# Covering a greasy helical face on a bacterial glycosyltransferase domain

Let's begin with the surface. The target is the glycosyltransferase subfamily 4-like N-terminal domain-containing protein from Bacteria, and the chain we use may be just one domain of it. The binder covers a patch that is mostly hydrophobic. At its center, target helices present Ile75, Trp78, Leu79, Ile82 and Leu83, with Trp90 and Phe91 to one side. Around them lie Ile69 on a strand and Leu71, Pro72, Ile85 and Ile86 in loops. Leu44 and Arg45 form a separate edge, and Arg45 brings a positive charge to it.

Target sequence: MNVGIDISQVVYEGTGVGRYVREMVKQIIQLDTNNTYVLFGSSLRQRNKLETFCDEVKNSNPSVKTVIISLPPTILDWLWNILHIIPIPWFTGPLDVFWSSDWTQPPLGKGVRGITTIHDVSFLHYPESFDKTIISVQNHRLKWAKRECQHFLCDSEATKRDAEKLLHIDPSRLSVIYPGYSSALNT

The binder is a minibinder of 92 residues, built from three helices.

Starting design: GFLEFLARIIRRRARNAPSPDIAEVYGIILEYFDNARQLEEEARVELEDVGEDDEEKREEIREEYEEELEEIEEEQFEKLEELRERVRRRRQ

Backbone model:
Amino acid sequence: MNVGIDISQVVYEGTGVGRYVREMVKQIIQLDTNNTYVLFGSSLRQRNKLETFCDEVKNSNPSVKTVIISLPPTILDWLWNILHIIPIPWFTGPLDVFWSSDWTQPPLGKGVRGITTIHDVSFLHYPESFDKTIISVQNHRLKWAKRECQHFLCDSEATKRDAEKLLHIDPSRLSVIYPGYSSALNT
Amino acid sequence: GFLEFLARIIRRRARNAPSPDIAEVYGIILEYFDNARQLEEEARVELEDVGEDDEEKREEIREEYEEELEEIEEEQFEKLEELRERVRRRRQ
């Protein structure tokens, strides 16, 4: 299968989300030789961090393809979360699966299955403690993800429970996945 | 290149926008693309005028370009957020 992954958040070094994406991608690429991977990233000011990470991954698995573009997160938020235009295969080429970031949900295109990650839902618990832009981005992104994605990955059991209760996502569409530990934890 | 192709798609959609608010979103995005391309061209010309031997001046030009690009990005963010708030108020 052709599997696309949005790696844009690896530029946020020192954050939990950036570390999660970086660790998960490295392990998937190391462990899975049966699929073709396309890493998609977008950053205007931190493109060099995407390039460095992509070079690292391609050194360990030369069959990995990478596509890096220079659109800032604000533009992608409006193109994908608000307008919901310009499907991800326009950038990546043909895909069977796309794993979107926790910040944007692109239109997937015909025949592409969607997966996305929910890292936390604190903005649903404490909306008055969050910037209105963050809440708006998450609400619009999740509206499309709930319609178009077949599965949601949660980084904890607590997040999985919240996704079921607060986002009303069927638990059969939810899974908990930890970078580097998920296979050991599932035995 | 690919950004130019994307801009052509957005212009086409802007001509058939379903509402004035959506047309305004397209306009703001296209303005960002135009301003960013203009800044890149200006920096490119300045780098050509300095030549390859003056790395200190070349770095100053690159830093100025990045600062100006950040200003354009922030201005465009503010325009889009003002539009988001305007639309939200109309629905309340």
């Amino acid at each position: 299968m052709n599997v696309g992954i949005d790696i844009s958040q690896v530029v946020y070094e020192g954050t939990g989300v950036g570390r999660y994406v970086r660790e998960m991608v490295k392990q998937i690429i190391q462990l899975d030789t049966n699929n073709t991977y396309v890493l998609f990233g977008s950053s205007l000011r931190q493109r060099n961090k995407l390039e460095t990470f992509c070079d690292e991954v391609k050194n360990s698995n030369p069959s990995v393809k990478t596509v890096i573009i220079s659109l800032p997160p604000t533009i992608l938020d409006w193109l994908w979360n608000i307008l919901h235009i310009i499907p991800i295969p326009w950038f990546t080429g043909p895909l069977d699966v796309f794993w979107s970031s926790d910040w944007t949900q692109p239109p997937l295109g015909k025949g592409v299955r969607g997966i996305t990650t929910i890292h936390d839902v604190s903005f649903l618990h404490y909306p008055e403690s969050f910037d209105k832009t963050i809440i708006s981005v998450q609400n619009h992104r999740l509206k499309w993800a709930k319609r178009e994605c077949q599965h949601f990955l949660c980084d904890s059991e607590a997040t999985k429970r919240d996704a079921e209760k607060l986002l009303h996502i069927d638990p059969s569409r939810l899974s908990v996945i930890y970078p580097g530990y998920s296979s050991a934890l599932n035995t | 290149g690919f950004l130019e192709f994307l801009a052509r798609i957005i212009r086409r959609r802007a001509r058939n926008a379903p509402s004035p608010d959506i047309a305004e979103v397209y306009g703001i995005i296209l303005e960002y693309f135009d301003n960013a391309r203009q800044l890149e061209e200006e920096a490119r010309v300045e780098l050509e005028d300095v030549g390859e031997d003056d790395e200190e001046k070349r770095e100053e030009i690159r830093e100025e370009y990045e600062e100006e690009l950040e200003e354009i990005e922030e201005e465009q963010f503010e325009k889009l957020e003002e539009l988001r708030e305007r639309v939200r108020r109309r629905r309340q």

In the starting model, binder helix 1 lays Phe2, Phe5, Leu6 and Ile9 against target residues Phe91, Trp90 and Ile86. Helix 2 brings Val25, Tyr26, Ile29, Tyr32 and Phe33 to the central helical patch. Helix 3 reaches the Leu44 and Arg45 edge with Leu69, Glu70 and Glu73, and Trp78 with Leu80.

One caution before we go on: the structures and the binding outcomes here all come from computation, so treat them as sensible guesses and not as measurements.

Each variant is compared with the baseline, meaning the best design so far. A mutation is kept only when its variant becomes the new baseline.

## L39H

We start away from the interface. Leu39 sits on binder helix 2 and has no steady contact with the target. The mutation replaces a greasy side chain with a polar, aromatic one that can carry a charge.

The variant is predicted to bind far better than the starting design, and it becomes the baseline.

His39 doesn't touch the target either. What changes is elsewhere: binder Ile10 now packs on target Leu79, and Ile29 reaches Trp78 and Leu83, while Arg13, Ile22 and Val25 each lose a contact. These shifts accompany the gain, but they don't explain how a change at position 39 produces it.

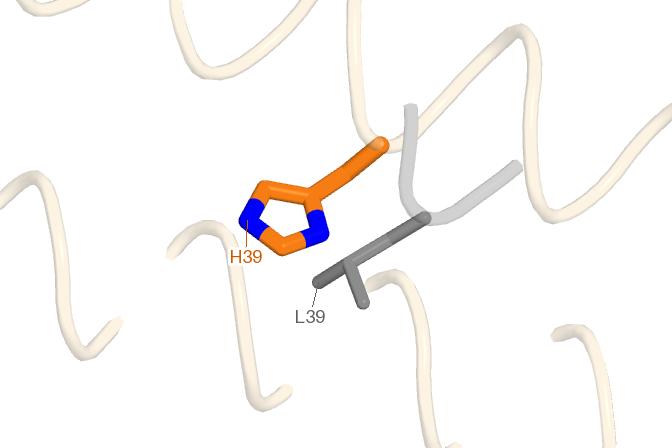
Close-up of L39H, with the old side chain in gray and the new one in orange; target residues are drawn in blue, but none is close enough to appear here. The close-ups each come from a single predicted structure, whose polar contacts are dashed; the discussion ignores those that don't recur across predictions.

## I29V

Now to the middle of helix 2. In the baseline, binder Ile29 packs on target Trp78 and Leu83. Valine is just as greasy, but one carbon smaller.

That small trim is predicted to destabilize the complex by a large margin, and the baseline stays.

Val29 keeps Trp78 but loses Leu83. Tyr32 picks up a contact with Trp78, and Phe77 gives one up. The likely reason is size: the shorter side chain fills less of the space between the two target residues.

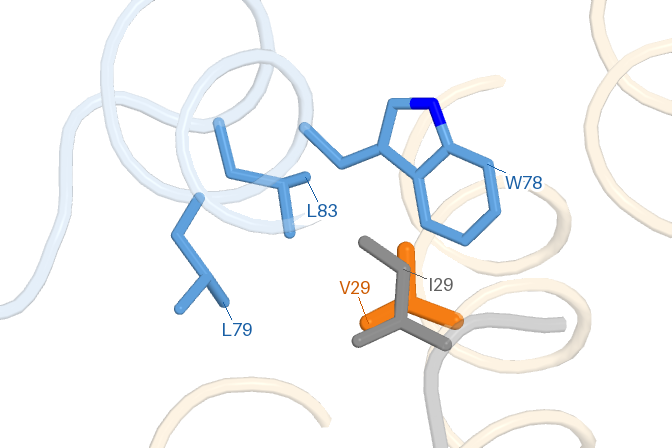
Close-up of I29V, with target residues Trp78, Leu79 and Leu83.

## L3S

Leu3 is near the start of helix 1, where it makes only a marginal contact with target Leu71. Serine is smaller and polar, so the mutation removes most of the hydrophobic surface at this position.

The variant is expected to bind far worse, and it isn't carried forward.

Ser3 has no steady contact, and the whole pose shifts. Phe2 loses Leu71, Ile9 loses Ile86 and Ile10 loses Leu79, while Ile22, Val25 and Ile29 gain contacts on the target helices. Leu3 touches so little of the target that lost contact there can hardly be the full story. Its greasy bulk may matter to how the binder sits, but that is a guess.

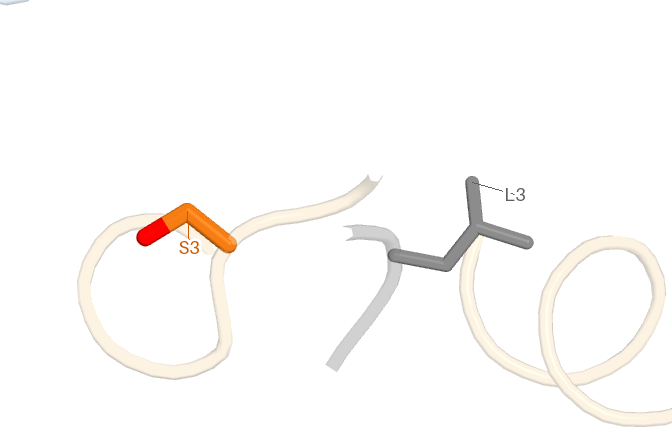
Close-up of L3S, with the old binder laid onto the new pose; no target residue is close enough to be drawn.

## E73F

On helix 3, binder Glu73 packs on target Pro72 and Thr74 and hydrogen-bonds to Thr74. Phenylalanine offers a large aromatic ring in its place, with no charge and no side-chain hydrogen bond.

Here the prediction is a much weaker complex, so Glu73 stays.

The model can't place Phe73 with confidence, so its new contacts can't be read. A reasonable inference is that the ring cannot replace the polar interaction with Thr74, even with Pro72 close by.

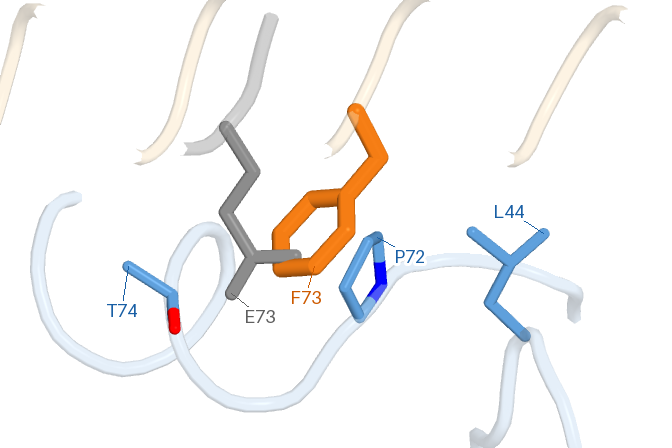
Close-up of E73F, with target residues Leu44, Pro72 and Thr74.

## F2I, I29M and Y32L

Three mutations arrive together. Binder Phe2 packs on target Ile69, Leu71 and Phe91. Ile29 packs on Trp78 and Leu83, and Tyr32 packs on Ile75. All three replacements are hydrophobic, but two of them give up an aromatic ring.

Together they are predicted to hurt binding badly, and the baseline is unchanged.

Ile2 keeps Ile69 and Phe91 but not Leu71. Met29 moves to Ile75 and Leu79, and Leu32 moves to Pro72. The pose shifts as well, and Glu66 loses its packing on Arg45. Greasiness alone evidently doesn't preserve the fit, though we can't tell which mutation costs the most.

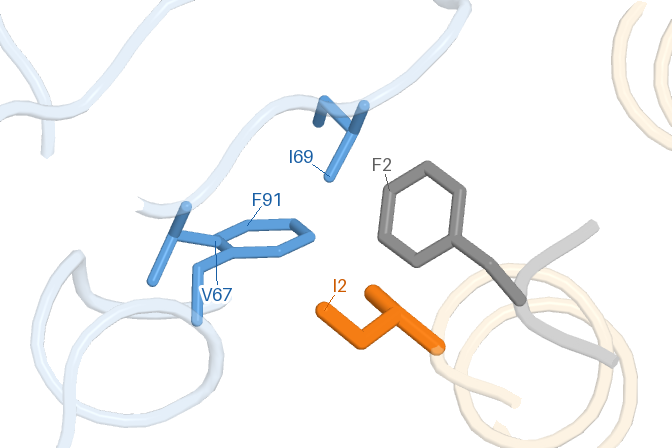
Close-up of F2I, with the old binder laid onto the new pose and target residues Val67, Ile69 and Phe91.

## I9V, I10W and E70Y

This variant changes two neighbors on helix 1 and one residue on helix 3. Binder Ile9 packs on target Ile86 and Trp90, and Ile10 packs on Leu79. Glu70 packs on Arg45 and forms a salt bridge with it. The mutations trim Ile9, put a bulky indole at position 10 and remove the negative charge at position 70.

The combination is predicted to be far worse than the baseline, and it is dropped.

None of the three new side chains has a confident placement, so there are no contacts to interpret. Loss of the charge facing Arg45 and the added bulk of tryptophan are both plausible causes, but this variant can't separate them.

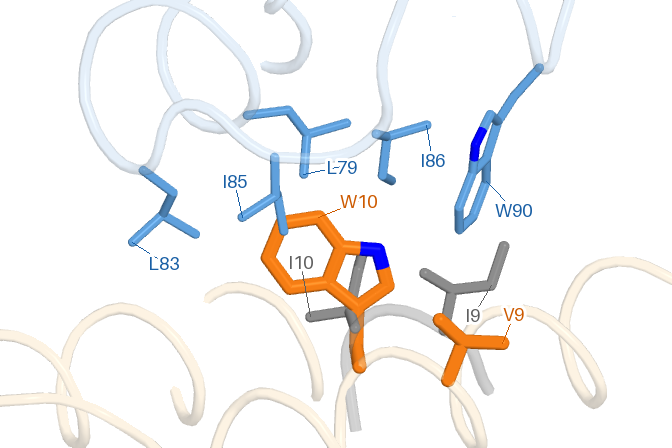
Close-up of I9V and I10W, with the variant laid onto the earlier design's pose and target residues Leu79, Leu83, Ile85, Ile86 and Trp90.

## E70D

Now position 70 on its own. Glu70 both packs on target Arg45 and pairs with its charge. Aspartate keeps the negative charge on a side chain one carbon shorter.

The mutation is predicted to weaken binding, less drastically than the previous variant, and Glu70 is retained.

Asp70 still forms the salt bridge, but it no longer packs on Arg45. Over on helix 1, Leu6 also loses Phe91. The likely lesson is about reach: charge alone doesn't make up for the shorter side chain.

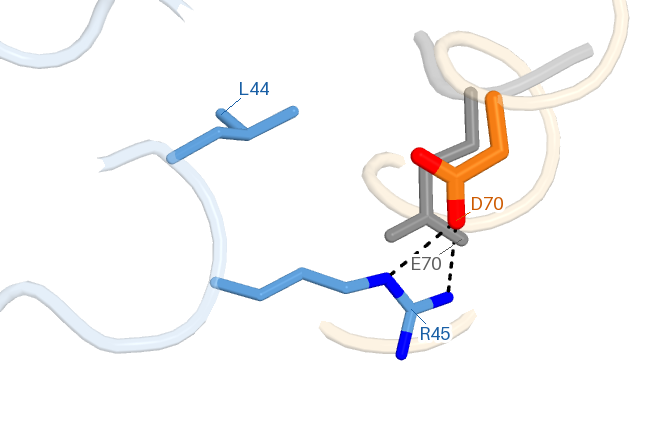
Close-up of E70D, with target residues Leu44 and Arg45.

## E66L

One helical turn earlier, binder Glu66 packs on target Leu44 and Arg45 and also forms a salt bridge with Arg45. Leucine keeps the bulk but gives up the charge.

This time the complex is predicted to be more stable, and E66L joins the baseline.

Leu66 packs on the same two target residues. Glu63 now forms a salt bridge with Arg45, and Glu70 keeps its own. A greasy side chain probably suits Leu44 better, while the neighboring glutamates still answer the positive charge.

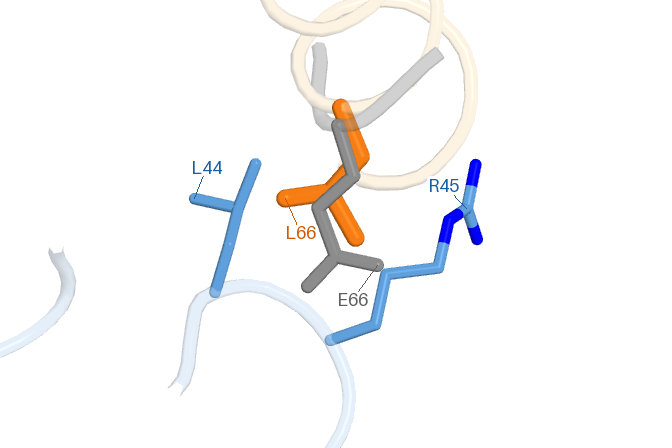
Close-up of E66L, with target residues Leu44 and Arg45.

## F2L, D49E and F77A

Another trio. Binder Phe2 packs on target Ile69, Leu71 and Phe91. Asp49, on helix 2, has no steady target contact. Phe77, on helix 3, packs on Trp78 and Thr133. The mutations swap a ring for a branched chain, lengthen an acidic residue and cut a large aromatic down to a methyl group.

The set is expected to help, and all three mutations enter the baseline.

Leu2 keeps Ile69 and Leu71 but loses Phe91. Ala77 has only a faint contact with Trp78, and Glu49 has none. Meanwhile Tyr32 now packs on Trp78, and Phe33 trades Leu71 for Leu79. Less bulk at position 77 may leave room for that rearrangement, but no single mutation can claim the credit.

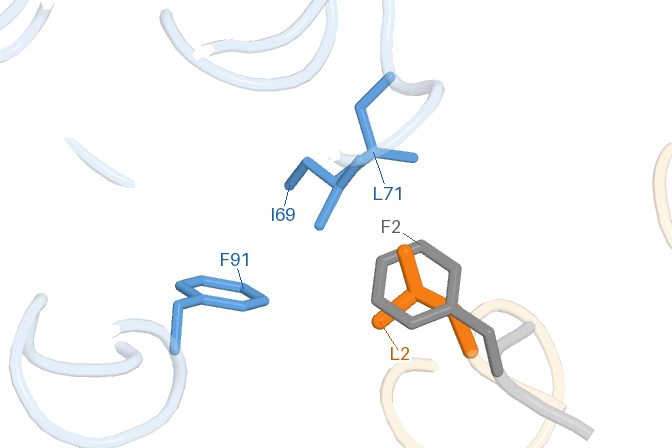
Close-up of F2L, with target residues Ile69, Leu71 and Phe91.

## I10L, E63T and E67M

Binder Ile10 packs on target Leu79, Glu63 forms a salt bridge with Arg45, and Glu67 only grazes Arg45. The first mutation changes the shape of a greasy side chain. The other two each remove a negative charge.

The variant is predicted to bind worse, and the baseline holds.

Leu10 still packs on Leu79, while Thr63 and Met67 have no steady contact. There are shifts along helices 1 and 2 too, including the loss of Tyr32 from Trp78. Less negative charge around Arg45 is a likely contributor, though the three mutations aren't separated.

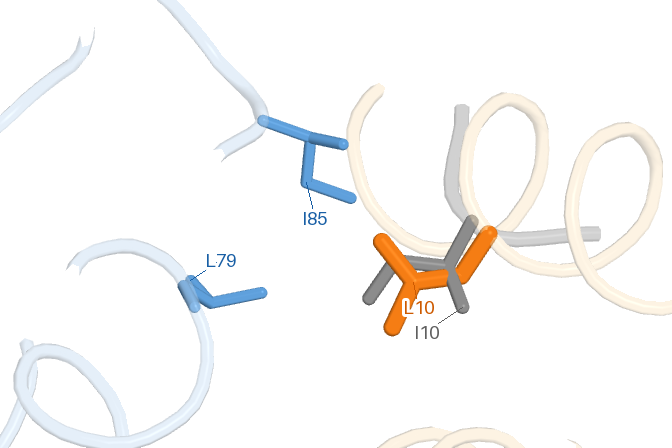
Close-up of I10L, with target residues Leu79 and Ile85.

## R15K

Arg15 lies toward the end of helix 1 and has no steady contact with the target. Lysine keeps the positive charge.

Predicted binding is essentially unchanged, so the mutation isn't adopted.

Lys15 makes no steady contact either. With the charge kept and no interface to disturb, a flat result makes sense.

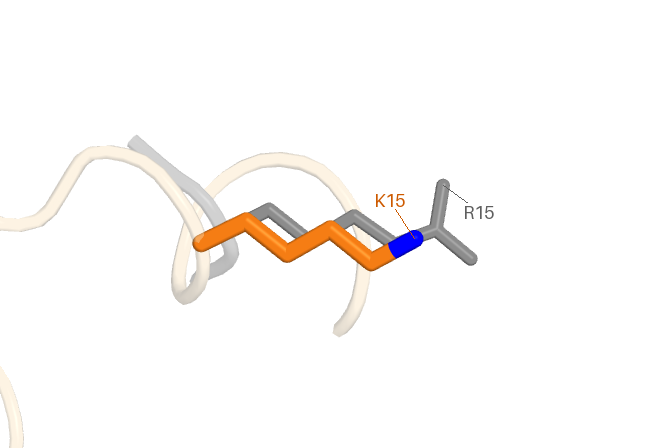
Close-up of R15K; no target residue is close enough to be drawn.

## Y26F, L69Q and L80F

This variant touches two helices. Binder Tyr26 packs on target Leu83, Leu69 on Leu44, and Leu80 on Trp78. The mutations remove a hydroxyl, introduce a polar amide and add an aromatic ring, in that order.

The combination is predicted to destabilize the complex, and none of it is kept.

On paper, the direct contacts survive: Phe26 still packs on Leu83, Gln69 on Leu44, and Phe80 on Trp78 with Ile82 added. But Leu2 and Leu6 lose Leu71, and Tyr32 loses Trp78. A polar amide against Leu44 is a poor chemical match, which may contribute, but the cause remains unresolved.

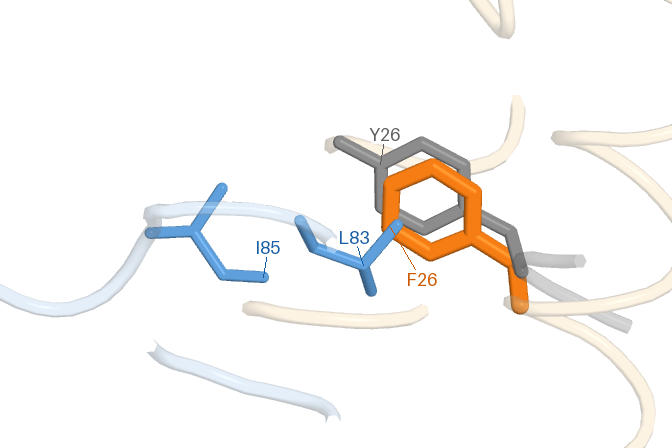
Close-up of Y26F, with target residues Leu83 and Ile85.

## N16H

Asn16 is near the end of helix 1, with no steady target contact. Histidine is larger and still polar.

The model sees practically no difference in binding, and Asn16 remains.

His16 has no steady contact with the target, which fits the neutral prediction.

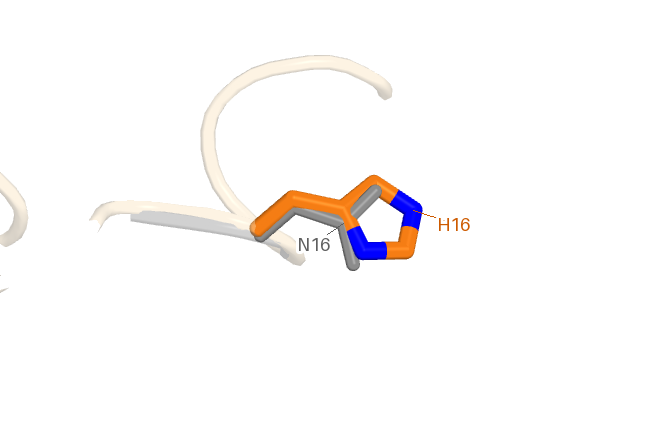
Close-up of N16H; no target residue is close enough to be drawn.

## I9V

We return to position 9, now with a single mutation. Binder Ile9 packs on target Ile86 and Trp90, and valine removes one carbon.

Predicted binding comes out level with the baseline, which stays as it is.

Val9 packs on the same two residues, so the smaller side chain appears to be enough here. It also suggests that I9V wasn't the main problem in the earlier combination, although the baseline has changed since then.

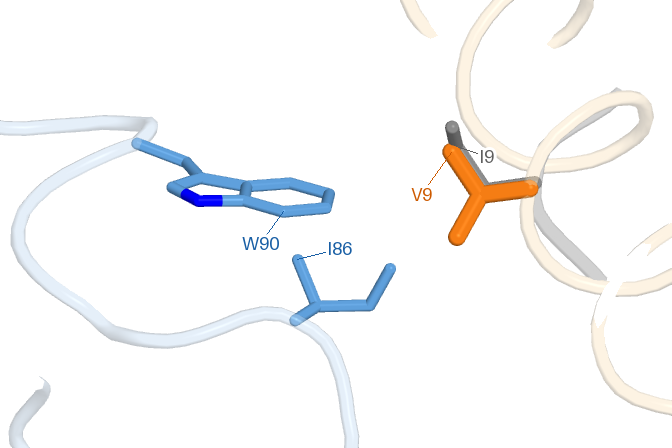
Close-up of I9V, with target residues Ile86 and Trp90.

## F33L, E63N and L80P

Binder Phe33 packs on target Ile75 and Leu79, Glu63 pairs with Arg45, and Leu80 packs on Trp78. The mutations remove a ring, remove a charge and place a proline within helix 3.

This variant is predicted to be far worse, and the baseline survives intact.

Leu33 barely reaches Leu71, while Asn63 and Pro80 have no steady contacts. The pose shifts, with Leu2 and Leu6 moving onto Trp90. Proline disfavors a helix, so L80P is a natural suspect, but the other two losses come with it.

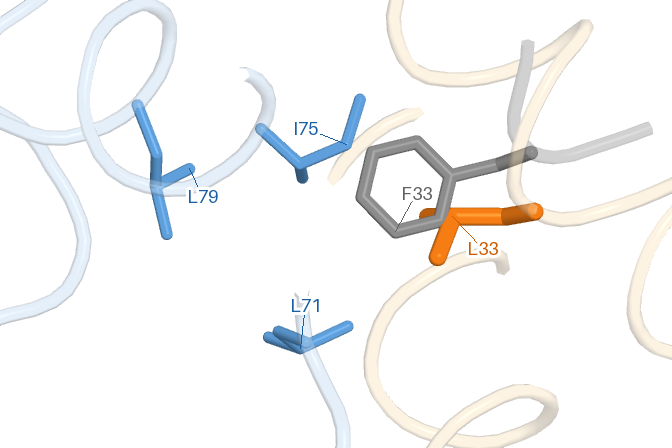
Close-up of F33L, with target residues Leu71, Ile75 and Leu79.

## I22L

Ile22 opens helix 2 and has no steady target contact in the baseline. Leucine has the same size and greasiness in a different shape.

The prediction barely moves, and Ile22 stays.

Leu22 just brushes target Leu83. So slight a contact would not be expected to add much.

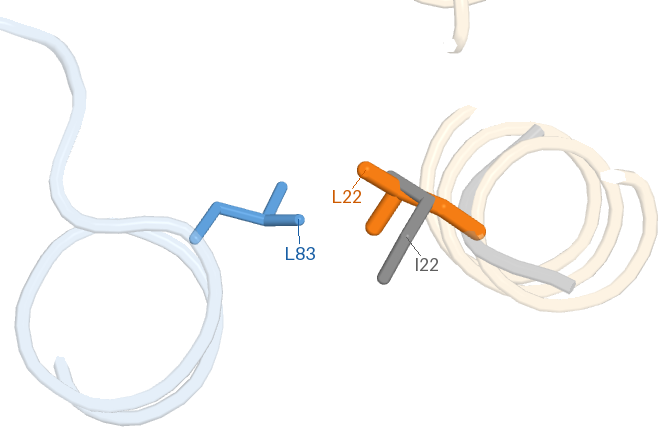
Close-up of I22L, with target residue Leu83.

## F33I

Finally for helix 2, position 33 alone. Binder Phe33 packs on target Ile75 and Leu79, and isoleucine is hydrophobic but has no ring.

The single mutation is predicted to hurt binding severely, and Phe33 is kept.

Ile33 has no steady target contact. Leu6 also loses Ile86, and Tyr32 loses Trp78. The likely reason is that isoleucine lacks the size to cover what the ring covers.

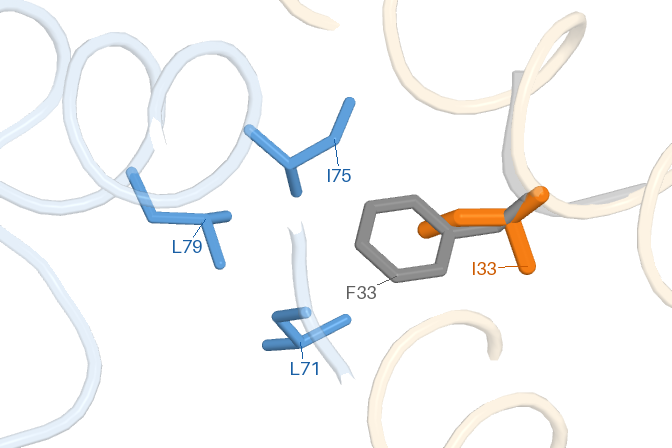
Close-up of F33I, with target residues Leu71, Ile75 and Leu79.

## The design that stands

The best design is the baseline carrying L39H, E66L, F2L, D49E and F77A. It is predicted to bind far better than the starting design, and the model is confident about its interface.

Final design: GLLEFLARIIRRRARNAPSPDIAEVYGIILEYFDNARQHEEEARVELEEVGEDDEEKREEIREEYLEELEEIEEEQAEKLEELRERVRRRRQ

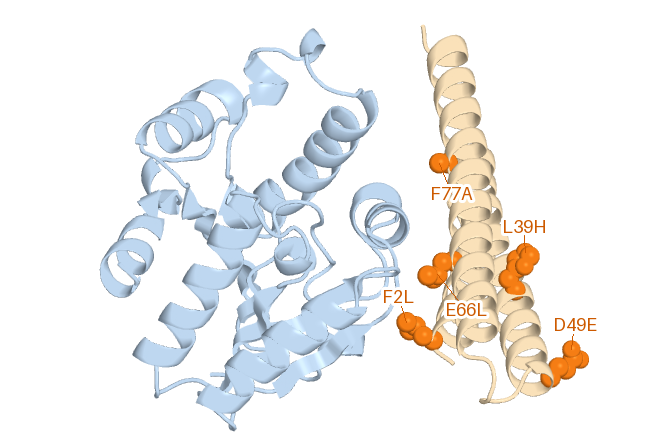
The whole final complex, with the target in pale blue, the binder in pale orange and the side chains that differ from the start as orange spheres.

## What this target wants from a binder

The predictions favor a greasy, well-filled center. On helix 2, keep Phe33 against target Ile75 and Leu79, and Ile29 against Trp78 and Leu83. Trimming either one alone is predicted to be very costly.

On helix 1, the model favors hydrophobic side chains at positions 2, 9 and 10. Position 9 accepts isoleucine or valine. Leucine at position 2 appears only in a helpful group, so its own value is unproven, as is the cost of changing position 10. Keep Leu3 too, despite its faint target contact.

On helix 3, pair leucine at position 66 with target Leu44, and keep glutamate at 70 for Arg45, since even aspartate is predicted to be worse. Glu63 probably helps with the same charge, though it was only ever changed alongside other residues. Glu73 belongs beside Thr74, and phenylalanine there is best avoided. It also seems prudent to avoid proline at position 80.

Last, look beyond the contacts. L39H brings a large predicted gain without touching the target, and the contacts alone don't tell us why.